# Mutating a nanobody against methionine sulfoxide reductase

A glutamate sits in a surface loop of bacterial peptide methionine sulfoxide reductase, offering both its backbone and its charged side chain for hydrogen bonds. This enzyme is our target, and the binder is a 119-residue nanobody.

Target: MDLAAIIREIPTGYSEVVYRERRYSLTRENLAGGKSIKVFARELGGTDFISFNYYLTSDHTYLKPCEMPERKVLDFLSHMRFLPNGKED

Starting binder: QVQLVESGGGLVQAGGSLRLSCAASGIISSISMTGWYRQAPGKERELVAGIMSKSGDTYYADSVKGRFTISRDNAKNTVYLQMNSLKPEDTAVYYCAAIKNRDDYTSYWGQGTQVTVSS

The predicted pose of the binder on its target:
């Protein structure tokens, strides 16, 4: 899995994805000039959530799940699919 | 294994304030987030505010940012939602939830409390 490429595809600010047939809102916040990325996703109409930070240093990158298993975060990132929000709506 | 007891709901005029309380008991060491959800008639349940158990990081729905504050008293195992500048659109049943987000997902819920904001 190319984690950096997946995270790069997340728009800054608000977006929506589908994961396991459920809709999730997803918010990306860039901090420290882009060296720190905070992502919070929440299930719309449900209670599930995904929370993590992603850090970029000069030597490496580092994923830090926020109080949840890393595999849950990685499963979400590898299977989420962005919704095309309608320009005509 | 986690019990939640809510209090503080009621009827209030627009512009007013309410404070919701959620007291937790049982085995709470593995809870990832405690949060407040609301559901108005004909709408989906939405996360209003949440607080992460260890870091204390908070999250708010855009519709309540600047008006609602979630806080935690660790000595009492109680999470609060201070709701200021209430609007009729805030009318809903408010639920406290404690969420374990481990290998298996588990959520625990309070009974729900009605908040009604009159114009």
């Amino acid at each position: 899995m190319d984690l950096a490429a997946i995270i790069r595809e997340i728009p800054t600010g608000y977006s929506e994805v589908v994961y396991r047939e459920r809709r999730y809102s997803l918010t990306r916040e860039n901090l420290a000039g882009g060296k720190s990325i905070k992502v919070f996703a929440r299930e719309l109409g449900g209670t599930d959530f995904i929370s993590f930070n992603y850090y970029l240093t000069s030597d490496h990158t580092y994923l830090k799940p926020c109080e949840m298993p890393e595999r849950k975060v990685l499963d979400f990132l590898s299977h989420m699919r962005f919704l095309p929000n309608g320009k005509e709506d | 294994q986690v019990q939640l007891v809510e209090s503080g709901g009621g009827l209030v005029q627009a512009g007013g304030s309410l404070r919701l309380s959620c007291a937790a008991s049982g085995i709470i060491s593995s809870i990832s987030m405690t949060g407040w959800y609301r559901q108005a008639p004909g709408k989906e349940r939405e996360l209003v505010a949440g607080i992460m158990s260890k870091s204390g990081d908070t999250y708010y729905a855009d519709s309540v940012k600047g008006r609602f504050t979630i806080s935690r008293d660790n000595a009492k195992n109680t999470v609060y939602l201070q709701m200021n500048s209430l609007k009729p659109e805030d009318t809903a049943v408010y639920y406290c939830a404690a969420i374990k987000n481990r290998d298996d997902y588990t959520s625990y819920w309070g009974q729900g409390t009605q908040v009604t904001v009159s114009s």

Numbering runs sequentially along each chain, without an antibody scheme. The glutamate is the target's E67, initially held by the binder's CDR1 and CDR2 loops, while CDR3 reaches target T47, F49 and K72.

Every structure and outcome here is a computational prediction, not an assay result. Each variant is compared with its parent, the best design so far, and only improvements carry forward. Mutations always refer to the binder.

## M52V

Problem: With M52V, would the modelled complex be more or less stable?

Solution: Less stable. In CDR2, M52 lies against target F49, C66 and E67. Valine may be too short to reach them, though the variant cannot be placed reliably.

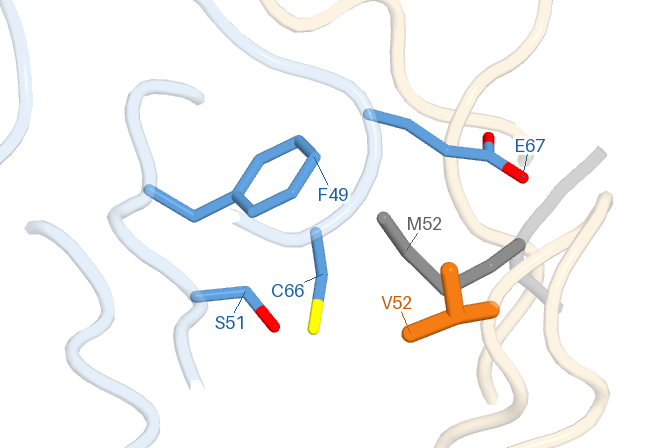
M52V, with the old side chain gray, the new one orange, and target F49, C66 and E67 blue. These views use one predicted model apiece and draw its polar contacts as dashes; the discussion ignores those that don't recur across predictions.

## S32K and Y59R

Problem: Which way does predicted binding move with S32K and Y59R?

Solution: Downward. The parent's S32 (CDR1) hydrogen-bonds to the target's E67 backbone, while its Y59 (CDR2) meets target F40 and S51. No dependable pose emerges, and neither mutation can be blamed alone.

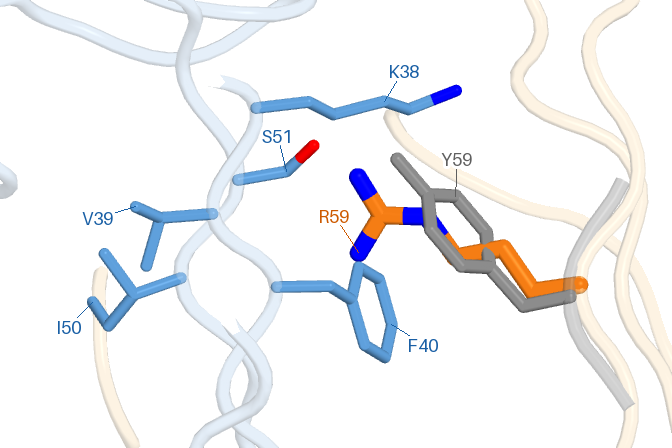
Y59R overlaid on the parent's pose, near target K38, F40 and S51.

## M52Y and D103Y

Problem: Is the M52Y/D103Y variant predicted to be the better binder?

Solution: No, predicted worse. It replaces the methionine against target F49 and a CDR3 aspartate grazing target P69 and R71. Where the new rings settle is uncertain.

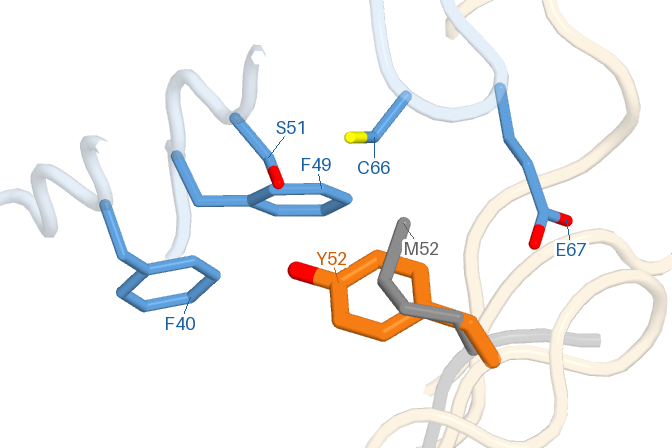
M52Y overlaid on the parent's pose, near target F40, F49 and E67.

## S32W and S107D

Problem: Do S32W and S107D strengthen the binder's predicted hold?

Solution: No, it weakens. Binder S32 bonds to target E67, and S107 in CDR3 skims target T47. Added bulk or charge could interfere, but there is no trustworthy pose to check.

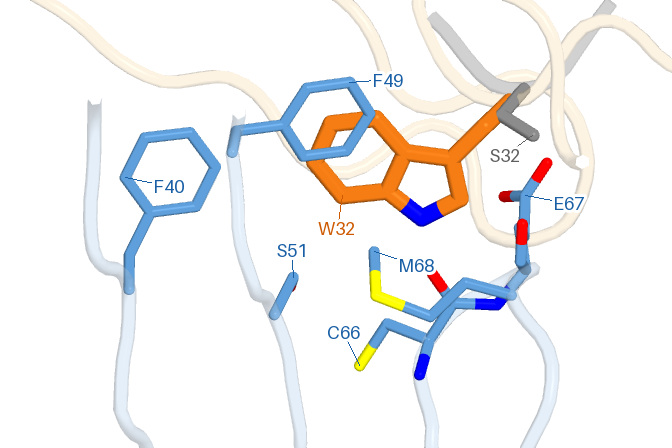
S32W overlaid on the parent's pose, near target F49 and E67.

## D103M

Problem: Claim: D103M is predicted to outperform the parent. Agree or disagree?

Solution: Agree, and it carries forward. Where aspartate only brushes the target, methionine rests against its helical R71 and K72, probably favoring their hydrocarbon stems. Elsewhere, binder R102, Y105 and S107 gain hydrogen bonds to target K72, E43 and T47 respectively, while bonds to T47's backbone and a contact with target G45 disappear.

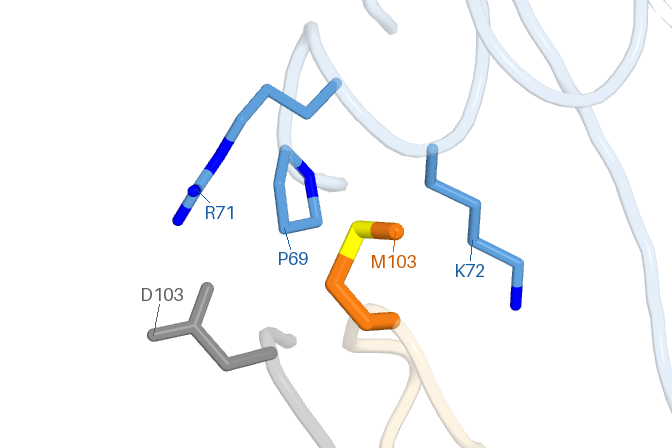
D103M beside target P69, R71 and K72.

## R102T

Problem: Is R102T expected to bind less well than the parent?

Solution: No, better, and it is kept. Either CDR3 residue bonds to target K72 through its backbone, so the contacts do not explain the gain.

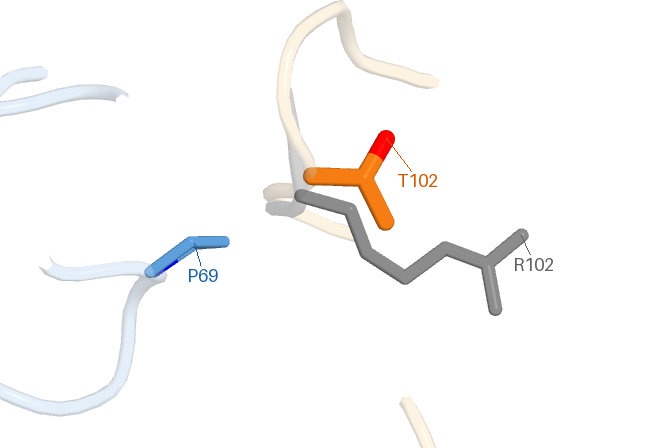
R102T beside target P69.

## S107D

Problem: With S107D alone, would the modelled complex be more or less stable?

Solution: Far less stable. Binder S107 now touches and hydrogen-bonds to target T47. The variant has no reliable pose, but partly burying a charge there could be costly.

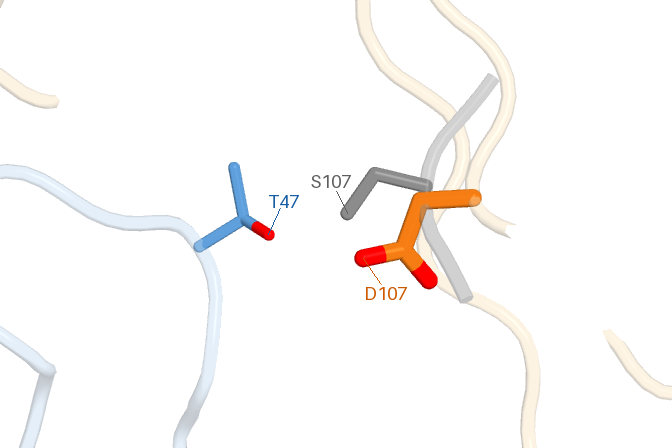
S107D overlaid on the parent's pose, near target T47.

## Y59M and Y105T

Problem: Which way does predicted binding move with Y59M and Y105T?

Solution: Sharply downward. Binder Y59 leans on target F40, while Y105 in CDR3 covers target T47 and D48 and bonds to E43. Losing both rings may remove too much surface, though the new arrangement is uncertain.

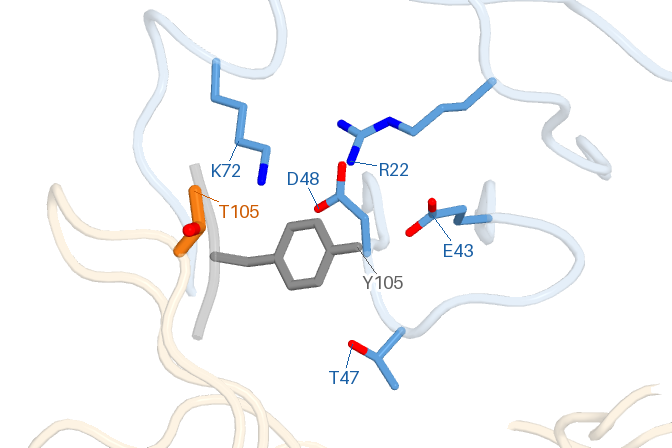
Y105T overlaid on the parent's pose, near target E43, T47 and D48.

## Y105F

Problem: Is Y105F predicted to be the better binder?

Solution: No, predicted far worse. The ring still meets target T47 and D48, but the hydroxyl's bond to E43 is gone. This suggests the position needs a polar interaction.

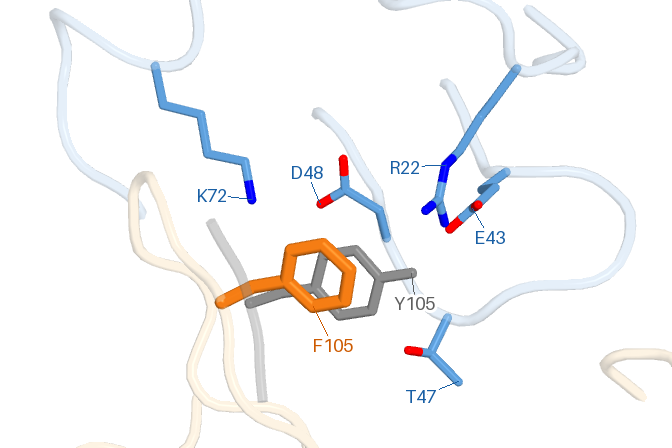
Y105F beside target E43, T47 and D48.

## S53R and S107T

Problem: Do S53R and S107T strengthen the predicted hold?

Solution: Yes, and both join the parent. Binder position 53 (CDR2) keeps its backbone bond to target E67, and 107 still touches and bonds to target T47. These unchanged contacts leave the improvement unexplained.

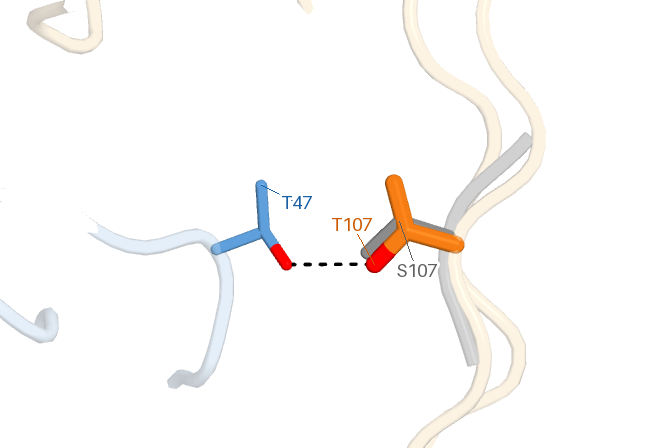
S107T beside target T47.

## I99L and Y105N

Problem: Claim: I99L with Y105N is predicted to outperform the parent. Agree or disagree?

Solution: Disagree; it fares far worse. Leucine preserves the CDR3 contacts with target T47 and F49. Asparagine keeps target D48 but loses T47 and the E43 bond, a plausible cause that this pairing cannot isolate.

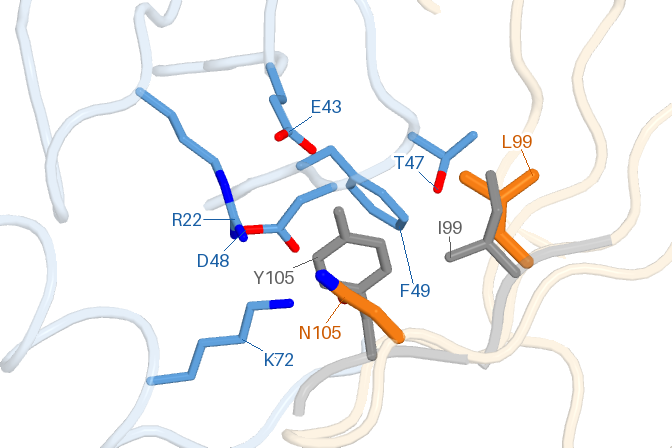
I99L and Y105N beside target E43, T47, D48 and F49.

## M33R, S55G and Y105P

Problem: Is M33R/S55G/Y105P expected to bind less well than the parent?

Solution: Yes, much less well. The binder gives up the side chains of M33 (CDR1) against target F49, S55 (CDR2) bonded to E67, and Y105 bonded to E43. No convincing pose remains.

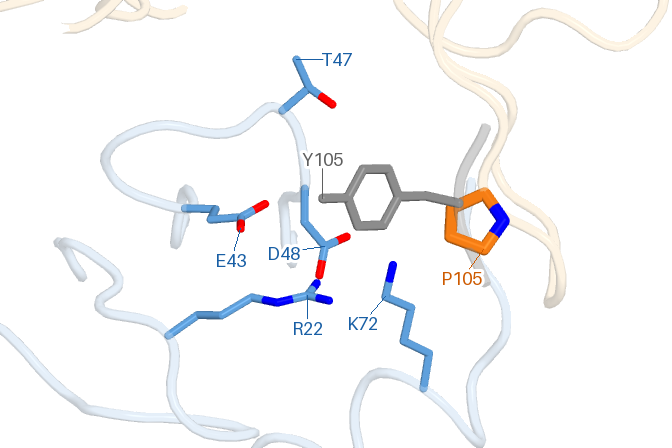
Y105P overlaid on the parent's pose, near target E43, T47 and D48.

## S32R and Y59F

Problem: With S32R and Y59F, would the modelled complex be more or less stable?

Solution: Less stable. Arginine touches target E67 but loses serine's bond to its backbone and contact with F49. Phenylalanine retains target F40 but loses K38 and the S51 hydrogen bond. Either change could matter.

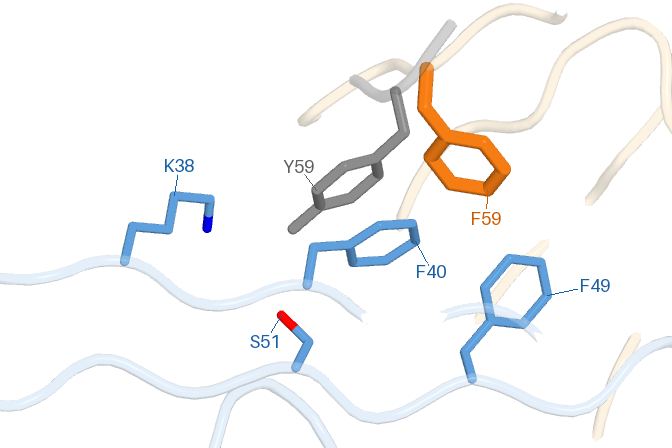
Y59F beside target K38, F40 and S51.

## R53N, D57W and M103Y

Problem: Which way does predicted binding move with R53N, D57W and M103Y?

Solution: Upward, and all three are kept. Binder N53 maintains the backbone bond to target E67. In CDR2, W57 trades a salt bridge with target K38 for contact with K38 and F40. Binder Y103 stays against target K72 and D75 but loses R71 and a backbone bond to R20. Added aromatic surface may outweigh these losses.

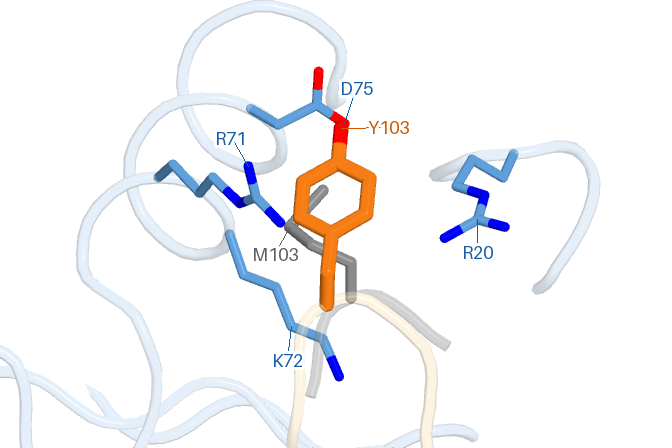
M103Y beside target R20, R71, K72 and D75.

## I99M

Problem: Is I99M predicted to be the better binder?

Solution: No, predicted far worse. Both side chains touch target F49, although binder M52 loses contact with target F40. Isoleucine's branched shape may matter, but the contacts explain little.

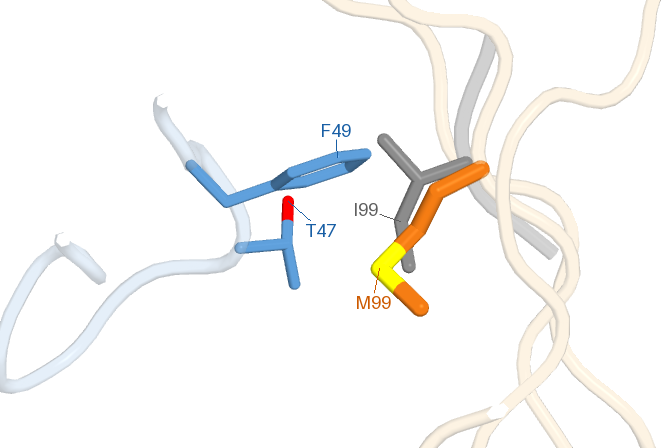
I99M beside target T47 and F49.

## Y103P and Y105K

Problem: Do Y103P and Y105K strengthen the predicted hold?

Solution: No, it weakens greatly. One lost tyrosine lies along target K72 and D75, the other by E43, T47 and D48. Proline might also distort CDR3, but the variant's placement is unreliable.

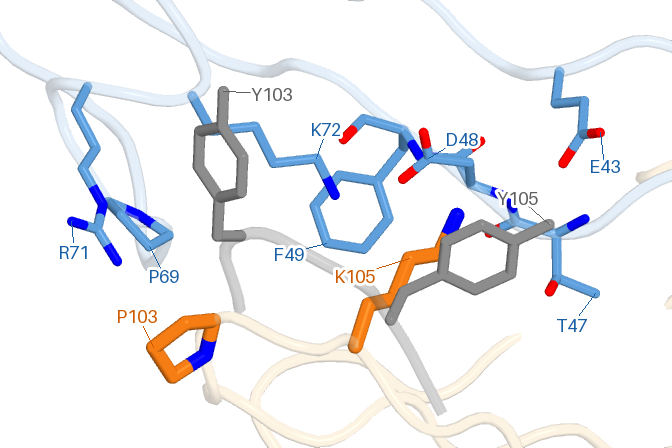
Y103P and Y105K overlaid on the parent's pose, near target E43, D48 and K72.

## Y59W and Y105E

Problem: Claim: Y59W with Y105E is predicted to outperform the parent. Agree or disagree?

Solution: Agree, and both carry forward. Tryptophan keeps tyrosine's current contacts with target F40 and R42, minus a hydrogen bond to R42. Glutamate gives up target T47 and the E43 bond but forms a salt bridge with R22, despite the like charges of E43 and D48 nearby. Binder Y103 and D104 also gain a backbone bond and a salt bridge, respectively, with target R20. New polar partners may thus replace the old one, though neither mutation earns sole credit.

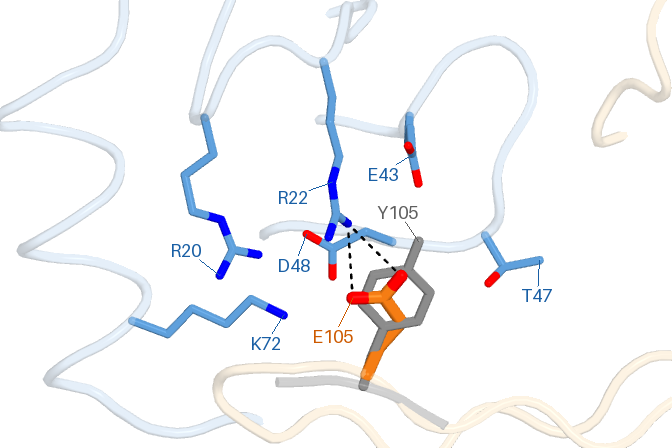
Y105E beside target R20, R22, E43 and D48.

## N101S and T102S

Problem: Is N101S/T102S expected to bind less well than the parent?

Solution: Yes, much less well. In CDR3, S101 preserves hydrogen bonds to target F49 and K72 but no longer nestles against K72, and S102 loses the backbone bond to it. The links to target R20 also vanish, suggesting that the loop shifts.

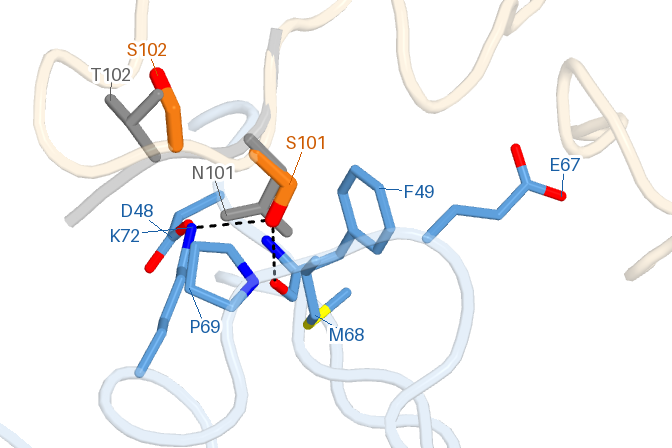
N101S and T102S beside target F49, M68, P69 and K72.

## The resulting design

The best design combines S53N, D57W, Y59W, R102T, D103Y, Y105E and S107T. It is predicted to bind far better than the start, with a confidently modelled interface.

Final binder: QVQLVESGGGLVQAGGSLRLSCAASGIISSISMTGWYRQAPGKERELVAGIMNKSGWTWYADSVKGRFTISRDNAKNTVYLQMNSLKPEDTAVYYCAAIKNTYDETTYWGQGTQVTVSS

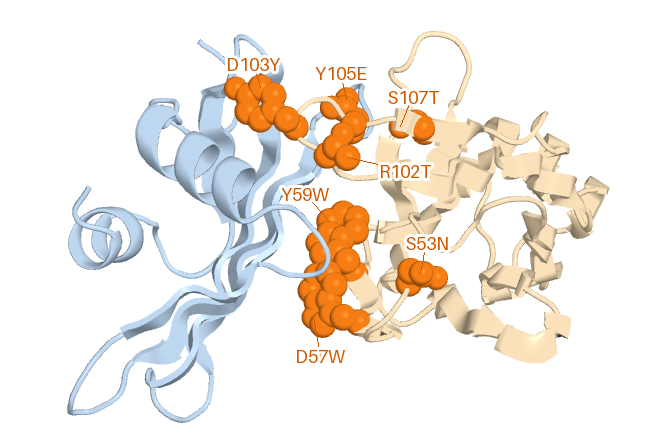
The final complex, with the target pale blue, the binder pale orange and mutated side chains as orange spheres.

## What this target wants

The predictions favor hydrophobic cover over target F40 and F49, supplied by binder M33, M52, W57, W59 and I99. Around target E67, they favor a small serine at binder position 32, backbone hydrogen bonds from 53 to 55, and the S55 hydroxyl.

In CDR3, they favor N101 and T102 against target K72, a large uncharged residue at 103 along the helix, and a small hydroxyl residue at 107 beside target T47. Position 105 appears to need a polar partner: target E43 for tyrosine, or R22 for glutamate, which is seen only alongside W59.

The clearest things to avoid are valine at 52, methionine at 99, phenylalanine at 105 and aspartate at 107. Bulky residues at 32 and prolines in CDR3 also look unfavorable, though they appear only in combination with other mutations.